# Nanobody mutations at the interface with a Sphingomonas toxin

The target is a toxin from Sphingomonas, or possibly one domain of it.

Target sequence: MRLELSREAQADLDDIRDYSVAQFGVPRAIAYLDAVEQAFRRVLDFPEIGAVRPELAGVRSLGCQQHRLFYTVDGETIRIVRILHKAMDVEQWL

Starting nanobody sequence: QVQLVESGGGLVQAEGSLRLSCLVSGDFSGAYLLGWYRQAPGKQREFVARIWKYGVTNYADSVRGRFTISKDNSKKTLYLQMGSLQPEDTAVYYCRLESIRSYWGQGTQVTVSS

Predicted starting complex, target first:
Amino acid sequence: MRLELSREAQADLDDIRDYSVAQFGVPRAIAYLDAVEQAFRRVLDFPEIGAVRPELAGVRSLGCQQHRLFYTVDGETIRIVRILHKAMDVEQWL
Amino acid sequence: QVQLVESGGGLVQAEGSLRLSCLVSGDFSGAYLLGWYRQAPGKQREFVARIWKYGVTNYADSVRGRFTISKDNSKKTLYLQMGSLQPEDTAVYYCRLESIRSYWGQGTQVTVSS
């Protein structure tokens, strides 16, 4: 399995970093980003770990801290589509 | 406080190989993400490859299967092994380190002749 990030997911990650530094300071922001990497590892190891999102064809989601990873699995590729805060309306942002 | 120095660029014929290195001075252990970007003349800087703190990697589609990113924490060095090089890989290659802010190297020129 290999990992890809969409342009949107990369922007989401940059936003998470910047917000976390501003709100919680450097040590907590780094720990949060470490947790995001561990979530990527879990999906790579177990592609079906995320909950199926029937309203979003082919998309699964996995909780990570206060965010959800939204991803697709196509052959040997896991594509992270978005990383959205749990309070966001999925239909509006996907 | 953090400096990045790329090396290993040069002129190579198509289908050739190069290995880029990026030496980090300063706190390498605090970085959660390291990567390579490139900028061809007249184009915007584009993502090439990244490696996360605990070894997760991802690549741009254009380099997948030809380039390999790696790091050696003890040497504070990031690597890009580039194989099957094509003229469209010609660019200045930049090392990037992410911690509380982004740090960039000065770049190293890679030129692939046909």
């Amino acid at each position: 399995m290999r990992l890809e990030l969409s342009r949107e997911a990369q922007a989401d990650l940059d936003d998470i970093r910047d917000y976390s530094v501003a709100q919680f300071g450097v040590p907590r922001a780094i720990a949060y980003l470490d947790a995001v990497e561990q979530a990527f590892r879990r999906v790579l190891d177990f592609p079906e770990i995320g909950a199926v999102r029937p309203e979003l064809a082919g998309v699964r989601s996995l909780g990570c801290q206060q965010h959800r990873l939204f991803y697709t699995v196509d052959g040997e590729t896991i594509r992270i589509v978005r990383i959205l805060h749990k309070a966001m309306d999925v239909e509006q942002w996907l | 406080q953090v400096q990045l120095v790329e090396s290993g660029g040069g002129l190579v014929q198509a289908e050739g190989s190069l290995r880029l290195s990026c030496l980090v001075s300063g706190d390498f252990s605090g970085a959660y993400l390291l990567g390579w970007y490139r900028q061809a003349p007249g184009k915007q800087r584009e993502f090439v490859a990244r490696i996360w703190k605990y070894g997760v990697t991802n690549y741009a589609d254009s380099v997948r299967g030809r380039f390999t990113i790696s790091k050696d924490n003890s040497k504070k060095t990031l690597y890009l092994q580039m194989g099957s090089l094509q003229p469209e890989d010609t660019a200045v290659y930049y090392c990037r380190l992410e911690s509380i802010r982004s740090y960039w190297g000065q770049g190293t020129q890679v030129t692939v002749s046909s």

All structures and mutation effects described here are inferred from computational predictions, and none is measured.

## G30Y

The first candidate replaces Gly30 in CDR1 with tyrosine, and predicted affinity rises over the starting design. The glycine only grazes the target's Ile30, whereas the tyrosine lies against both Val26 and Ile30 of the target. Covering these nonpolar helix residues with a ring probably accounts for the gain. In CDR2, the binder's Lys53 adds contact with target Asp34, while its Val56 loses contact with target Phe40 and Arg41. G30Y is carried forward as the current lead.

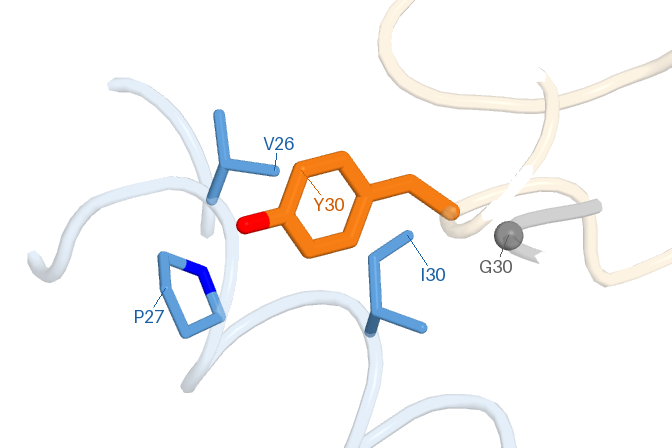
G30Y is shown with target Val26, Pro27 and Ile30, with the old side chain in gray, the new one in orange and the target's residues in blue. Throughout, dashed lines are the polar contacts of just the one model drawn; only those that persist from model to model count as bonds in the text.

## R50T

With threonine in place of Arg50 in CDR2, predicted affinity is essentially unchanged. The arginine rests against target Gln10 and hydrogen bonds to it, while the shorter threonine makes no consistent contact. The binder also loses the contact of Asn58 with target Leu3 and the hydrogen bond from Ser102 to target Arg17, but its Glu98 no longer sits near the like-charged target Asp14. That relief may offset the losses, or the lost contacts may contribute little. The current lead keeps Arg50.

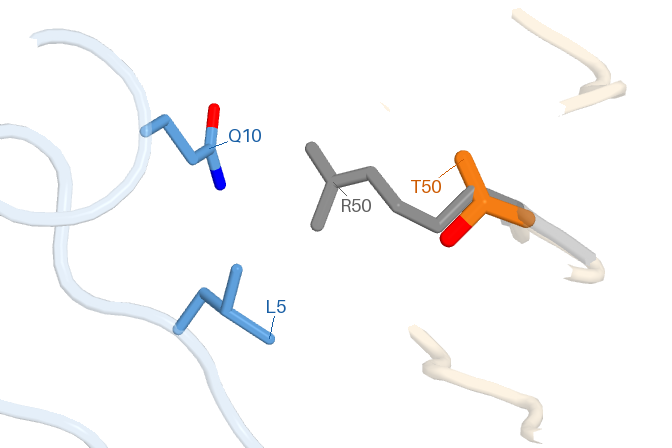
R50T is shown with target Leu5 and Gln10.

## W52F

Changing Trp52 in CDR2 to phenylalanine increases predicted affinity. Both rings sit against Leu13, Glu37 and Phe40 on the target's helices, and the only added contact is between the binder's Arg50 and target Leu5. The smaller ring may fit this largely hydrophobic site more comfortably, although the contacts alone do not establish that. W52F joins G30Y in the current lead.

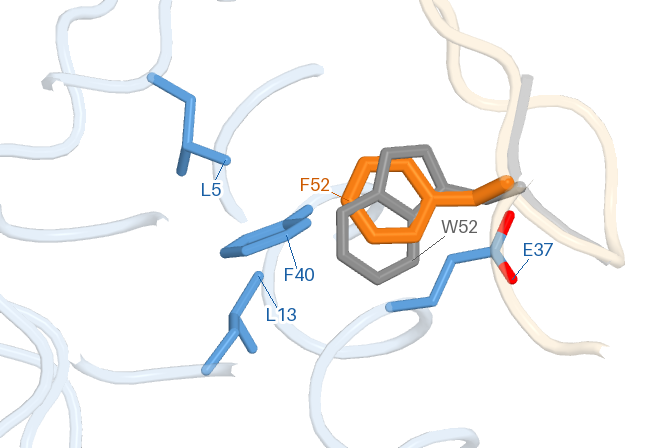
W52F is shown among target Leu5, Leu13, Glu37 and Phe40.

## Y54L

The candidate with leucine for Tyr54 in CDR2 scores below the current lead. The tyrosine lies along target Asp34 and Glu37 and makes a backbone hydrogen bond to Glu37. Leucine retains the Glu37 interactions, touches target Gln38 and adds a backbone hydrogen bond to target Arg41, but it leaves Asp34. The binder's Tyr32 also loses contact with target Ile30. A flat ring seems to cover this stretch of helix better than a branched side chain, and Tyr54 stays.

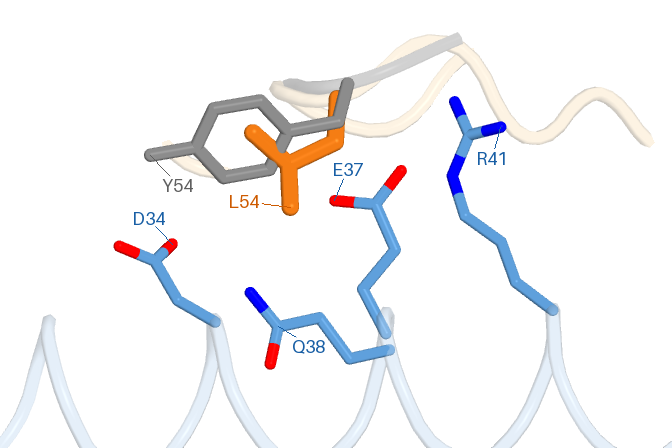
Y54L is shown beside target Asp34, Glu37, Gln38 and Arg41.

## R96K

Exchanging Arg96 in CDR3 for lysine leaves predicted affinity about level. The arginine forms a salt bridge with target Asp14, whereas the lysine, despite having the same charge, finds no lasting partner. This bridge apparently adds little, as is common when charged groups can also be satisfied by water. The mutation is not adopted.

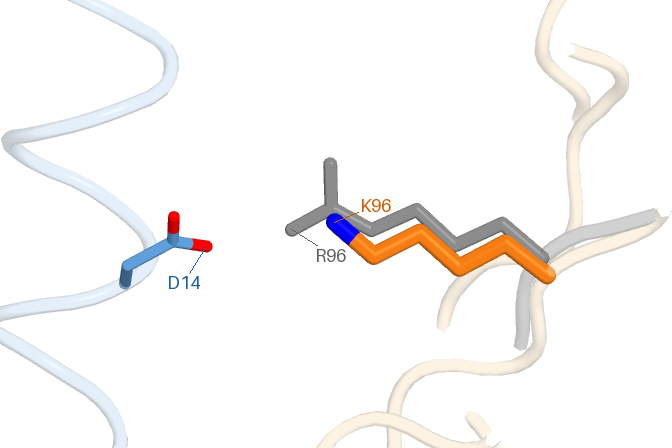
R96K is shown with target Asp14.

## F52Q

When glutamine replaces Phe52 in CDR2, predicted affinity falls sharply. The phenylalanine is seated against target Leu13, Glu37 and Phe40, but the glutamine variant cannot be placed reliably on the target, so its contacts are unknown. A flexible polar amide is probably a poor substitute for a ring between these hydrophobic side chains, which suggests that position 52 anchors the interface. Phe52 is retained.

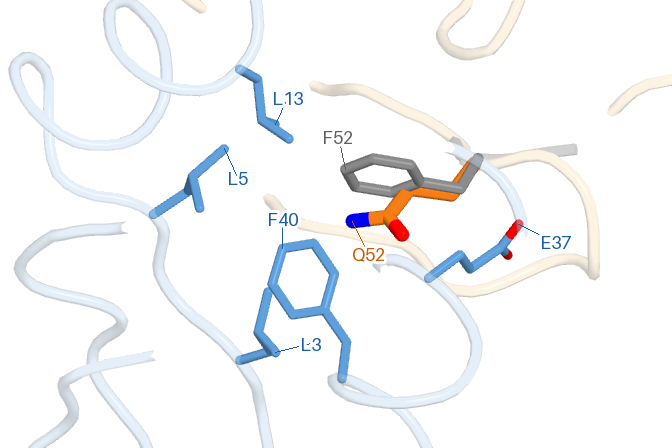
F52Q is laid onto the earlier design's pose, with target Leu3, Leu5, Leu13, Glu37 and Phe40.

## S99R

Arginine in place of Ser99 in CDR3 is expected to give a weaker binder. The serine has only marginal contact with target Arg17, and the arginine does no more than brush Arg17 and Ile30 of the target. Added positive charge near Arg17 could be unfavorable, but the contacts offer no clear explanation. The current lead is unchanged.

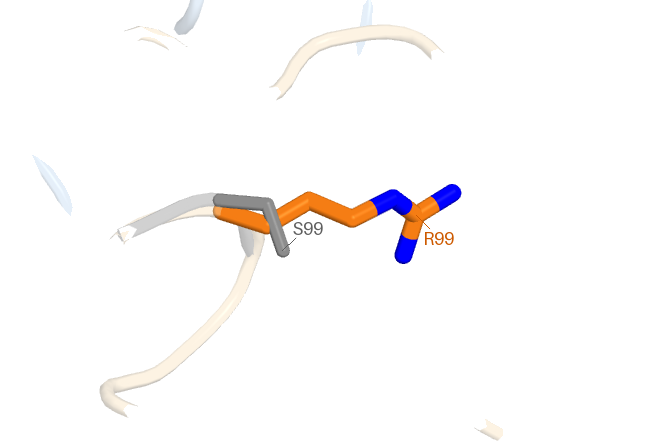
S99R is shown with no target residue close enough to be drawn.

## S99E

Glutamate at the same CDR3 position also decreases predicted affinity. Like the serine, it only skims target Arg17, and it forms no salt bridge there. The binder's Arg96 loses its bridge to target Asp14, while its Phe52 and Val56 gain contact with target Leu5 and Phe40, respectively. The lost bridge is unlikely to be the whole cause, since R96K loses it without penalty. Because both charges score below serine, a small neutral residue may simply suit this loop better. Ser99 stays.

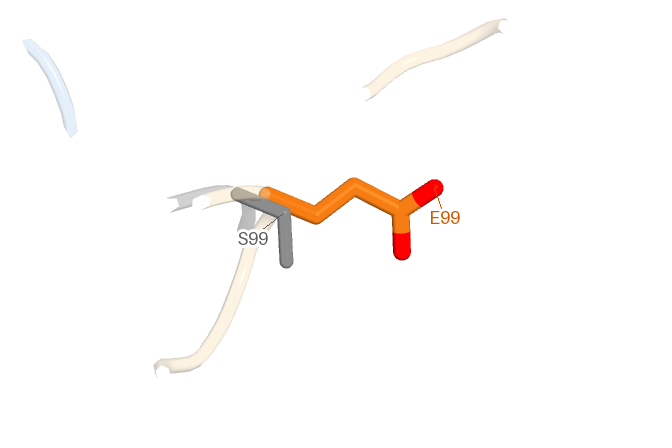
S99E is shown without target residues, as none lies near enough to be drawn.

## Y54K

Substituting lysine for Tyr54 in CDR2 produces a large decrease in predicted affinity. The lysine touches target Glu37 and makes backbone hydrogen bonds to Glu37 and Arg41, and the binder's Val56 gains contact with target Phe40. However, the tyrosine's contact with target Asp34 disappears, and no salt bridge forms with either acidic residue. Together with Y54L, this suggests that the ring's broad surface matters more here than a complementary charge. The current lead keeps Tyr54.

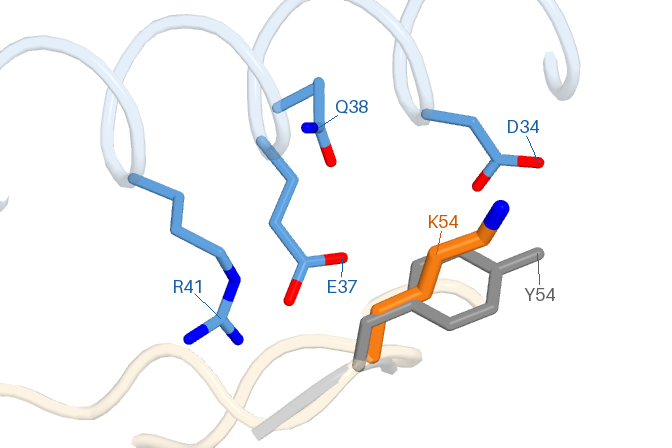
Y54K is shown beside target Asp34, Glu37, Gln38 and Arg41.

## L33K

A candidate with lysine at the binder's Leu33, in CDR1, scores far below the current lead. The leucine scarcely reaches target Gln10, and no dependable bound arrangement emerges for the variant. Direct contacts therefore do not explain the drop. The leucine may support the nanobody's own binding loops, or a positive charge may be poorly tolerated near the binder's Arg50 and Arg96. The mutation is discarded.

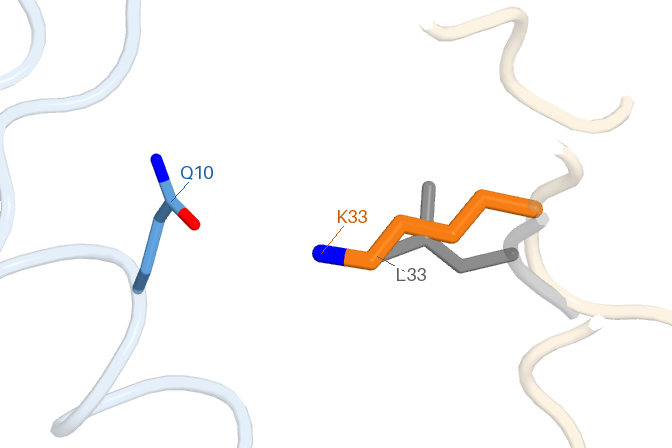
L33K is shown with target Gln10.

## N58D

Predicted affinity rises when Asn58 in CDR2 becomes aspartate. The asparagine touches only Leu3 on the target's N-terminal strand. The aspartate lies against both Leu3 and Glu4 and hydrogen bonds to the backbone of target Leu5. A carboxylate is a good acceptor for a backbone NH, and this bond plausibly outweighs any cost of approaching the acidic Glu4. N58D is carried forward with G30Y and W52F.

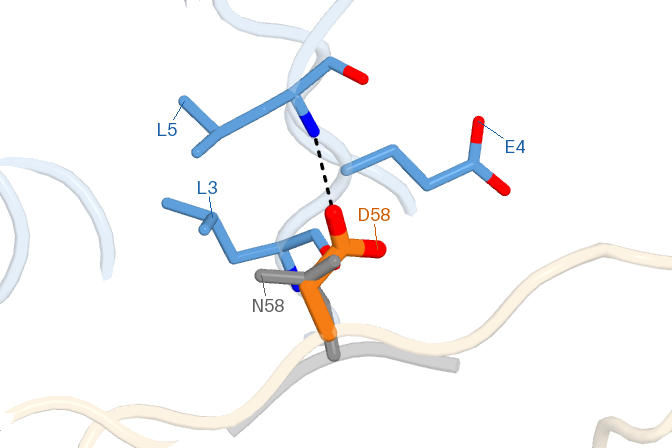
N58D is shown along target Leu3, Glu4 and Leu5.

## D58W

Tryptophan in place of the new Asp58 scores about the same as the current lead. It gives up the contact with target Glu4 and the bond to the Leu5 backbone, but spreads across target Leu3, Leu5, Gln10 and Leu13 and hydrogen bonds to Gln10. Elsewhere, the binder's Tyr30 reaches target Pro27 and its Val56 reaches target Phe40, while its Lys53 loses packing against target Asp34 and a backbone hydrogen bond to target Glu37. Wider nonpolar coverage appears to balance these losses without exceeding them. Asp58 remains.

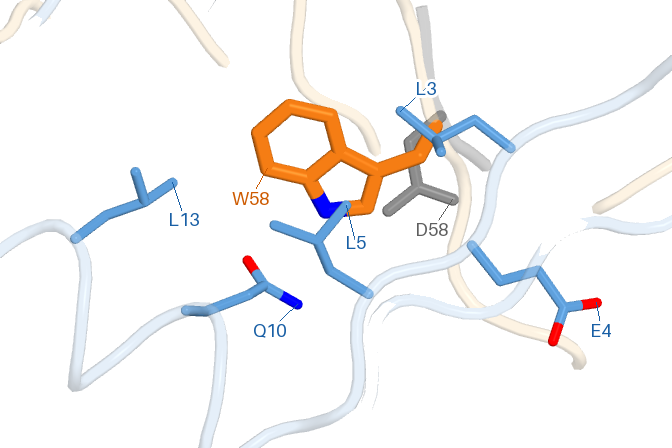
D58W is shown with target Leu3, Glu4, Leu5, Gln10 and Leu13.

## F52Y

Converting Phe52 in CDR2 to tyrosine is expected to make a much weaker binder. The ring still meets target Glu37 and Phe40 but no longer touches Leu13, and the binder's Ser99 loses a backbone hydrogen bond that it makes to target Arg17 in the current lead. The added hydroxyl probably crowds the site or is costly to bury beside nonpolar groups. As with glutamine, polarity seems unwelcome here, and Phe52 is kept.

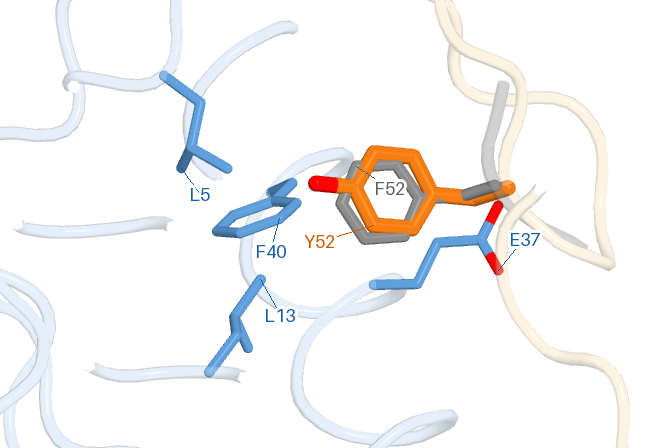
F52Y is shown among target Leu5, Leu13, Glu37 and Phe40.

## F52W

Restoring tryptophan at position 52, now with Asp58 present, decreases predicted affinity. It contacts target Leu13, Glu37 and Phe40 just as phenylalanine does, but the backbone hydrogen bond from the binder's Ser99 to target Arg17 is lost. The bulkier ring may shift how the nanobody sits. This agrees with the earlier W52F result, and the current lead retains phenylalanine.

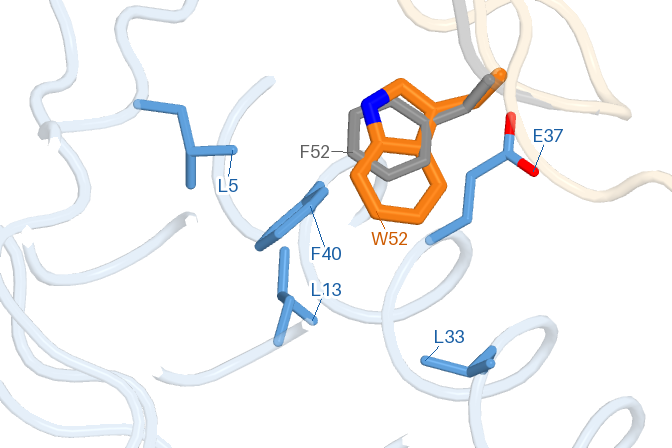
F52W is shown with the target's Leu5, Leu13, Leu33, Glu37 and Phe40.

## Y30F

Replacing Tyr30 in CDR1 with phenylalanine makes no appreciable difference to predicted affinity. Either ring rests on target Val26 and Ile30. The hydroxyl thus appears dispensable, which supports the view that G30Y works through nonpolar contact. Tyr30 stays in the current lead.

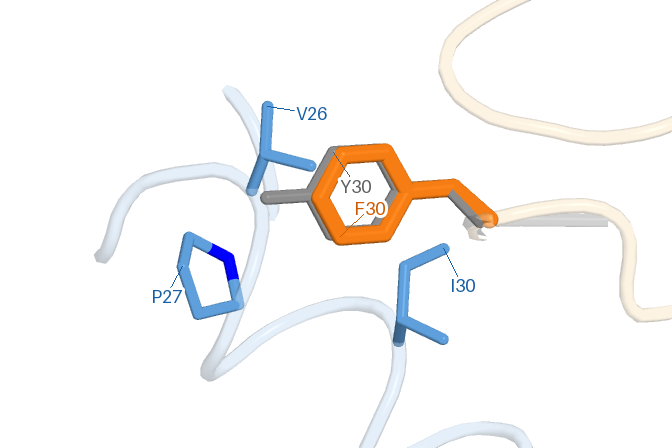
Y30F is shown with target Val26, Pro27 and Ile30.

## V56F

Predicted affinity falls with phenylalanine in place of Val56 in CDR2. The valine touches target Leu3 and Glu37 and makes a backbone hydrogen bond to Glu37. The phenylalanine still touches Glu37 and extends to target Arg41 and Leu44, but loses both Leu3 and that bond. Backbone hydrogen bonds from the binder's Gly55 to target Glu37 and from its Tyr54 to target Arg41 also disappear, as does the contact of its Phe52 with target Leu13. The larger side chain likely pushes the loop out of position, and the mutation is not kept.

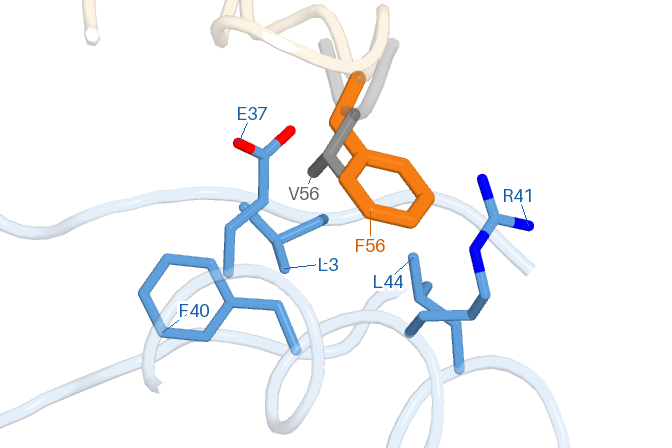
V56F is shown with target Leu3, Glu37, Phe40, Arg41 and Leu44.

## T57R

The candidate carrying arginine for Thr57 in CDR2 scores on a par with the current lead. Both side chains make only glancing contact with target Leu3. The position probably points away from the interface, where extra length and charge have little effect. Thr57 is retained.

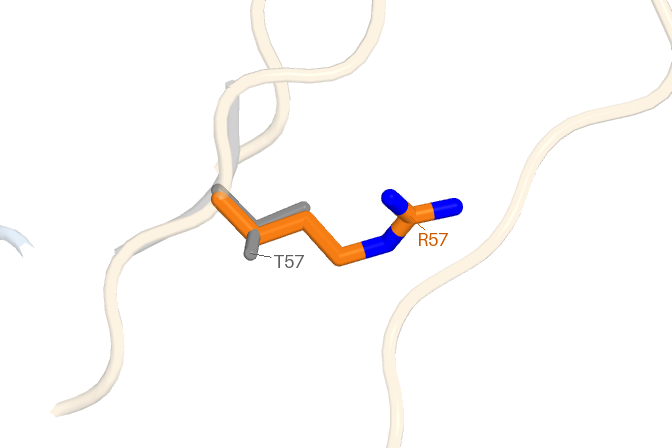
T57R is shown with no target residue near enough to be drawn.

## The final design

The best design overall combines G30Y, W52F and N58D. It is expected to be a much stronger binder than the starting nanobody, and its interface is predicted with confidence.

Final nanobody sequence: QVQLVESGGGLVQAEGSLRLSCLVSGDFSYAYLLGWYRQAPGKQREFVARIFKYGVTDYADSVRGRFTISKDNSKKTLYLQMGSLQPEDTAVYYCRLESIRSYWGQGTQVTVSS

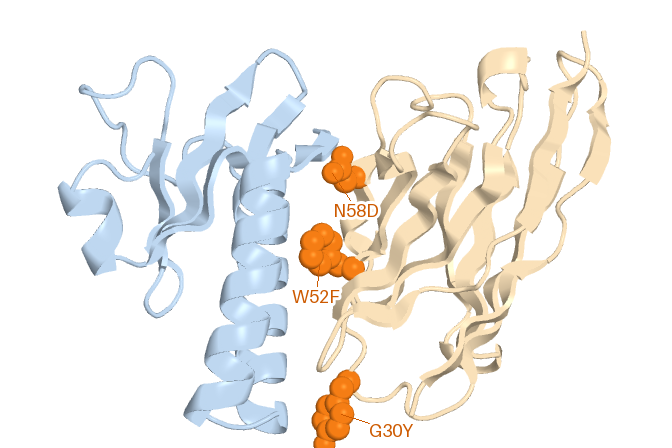
The whole final complex is shown with the target in pale blue, the binder in pale orange and the side chains that differ from the start as orange spheres.

## What the predictions favor against this target

The predictions favor an interface centered on the binder's CDR2. Position 52 does best with phenylalanine against target Leu13, Glu37 and Phe40. Position 54 prefers tyrosine to leucine or lysine along target Asp34 and Glu37, and a compact valine at 56 preserves the loop's backbone hydrogen bonds to Glu37. At position 58, an aspartate that bonds to the target's strand backbone and a tryptophan that covers the neighboring surface serve about equally well.

In CDR1, the predictions favor an aromatic ring at position 30, either tyrosine or phenylalanine, over target Val26 and Ile30. The binder's Tyr32, Glu98 and Ser102 engage target Arg17, and its Lys53 pairs with target Asp34, although no mutation tests their contributions. Binder positions 50, 57 and 96 each tolerate the one substitution tried.

The changes most to be avoided in the binder are glutamine or tyrosine at 52 and lysine at 33 or 54. Extra bulk at 52 or 56 and a long charged side chain at 99 also lower predicted affinity. Overall, the predictions favor well-fitted rings and backbone hydrogen bonds over charges placed merely near an opposite charge on the target.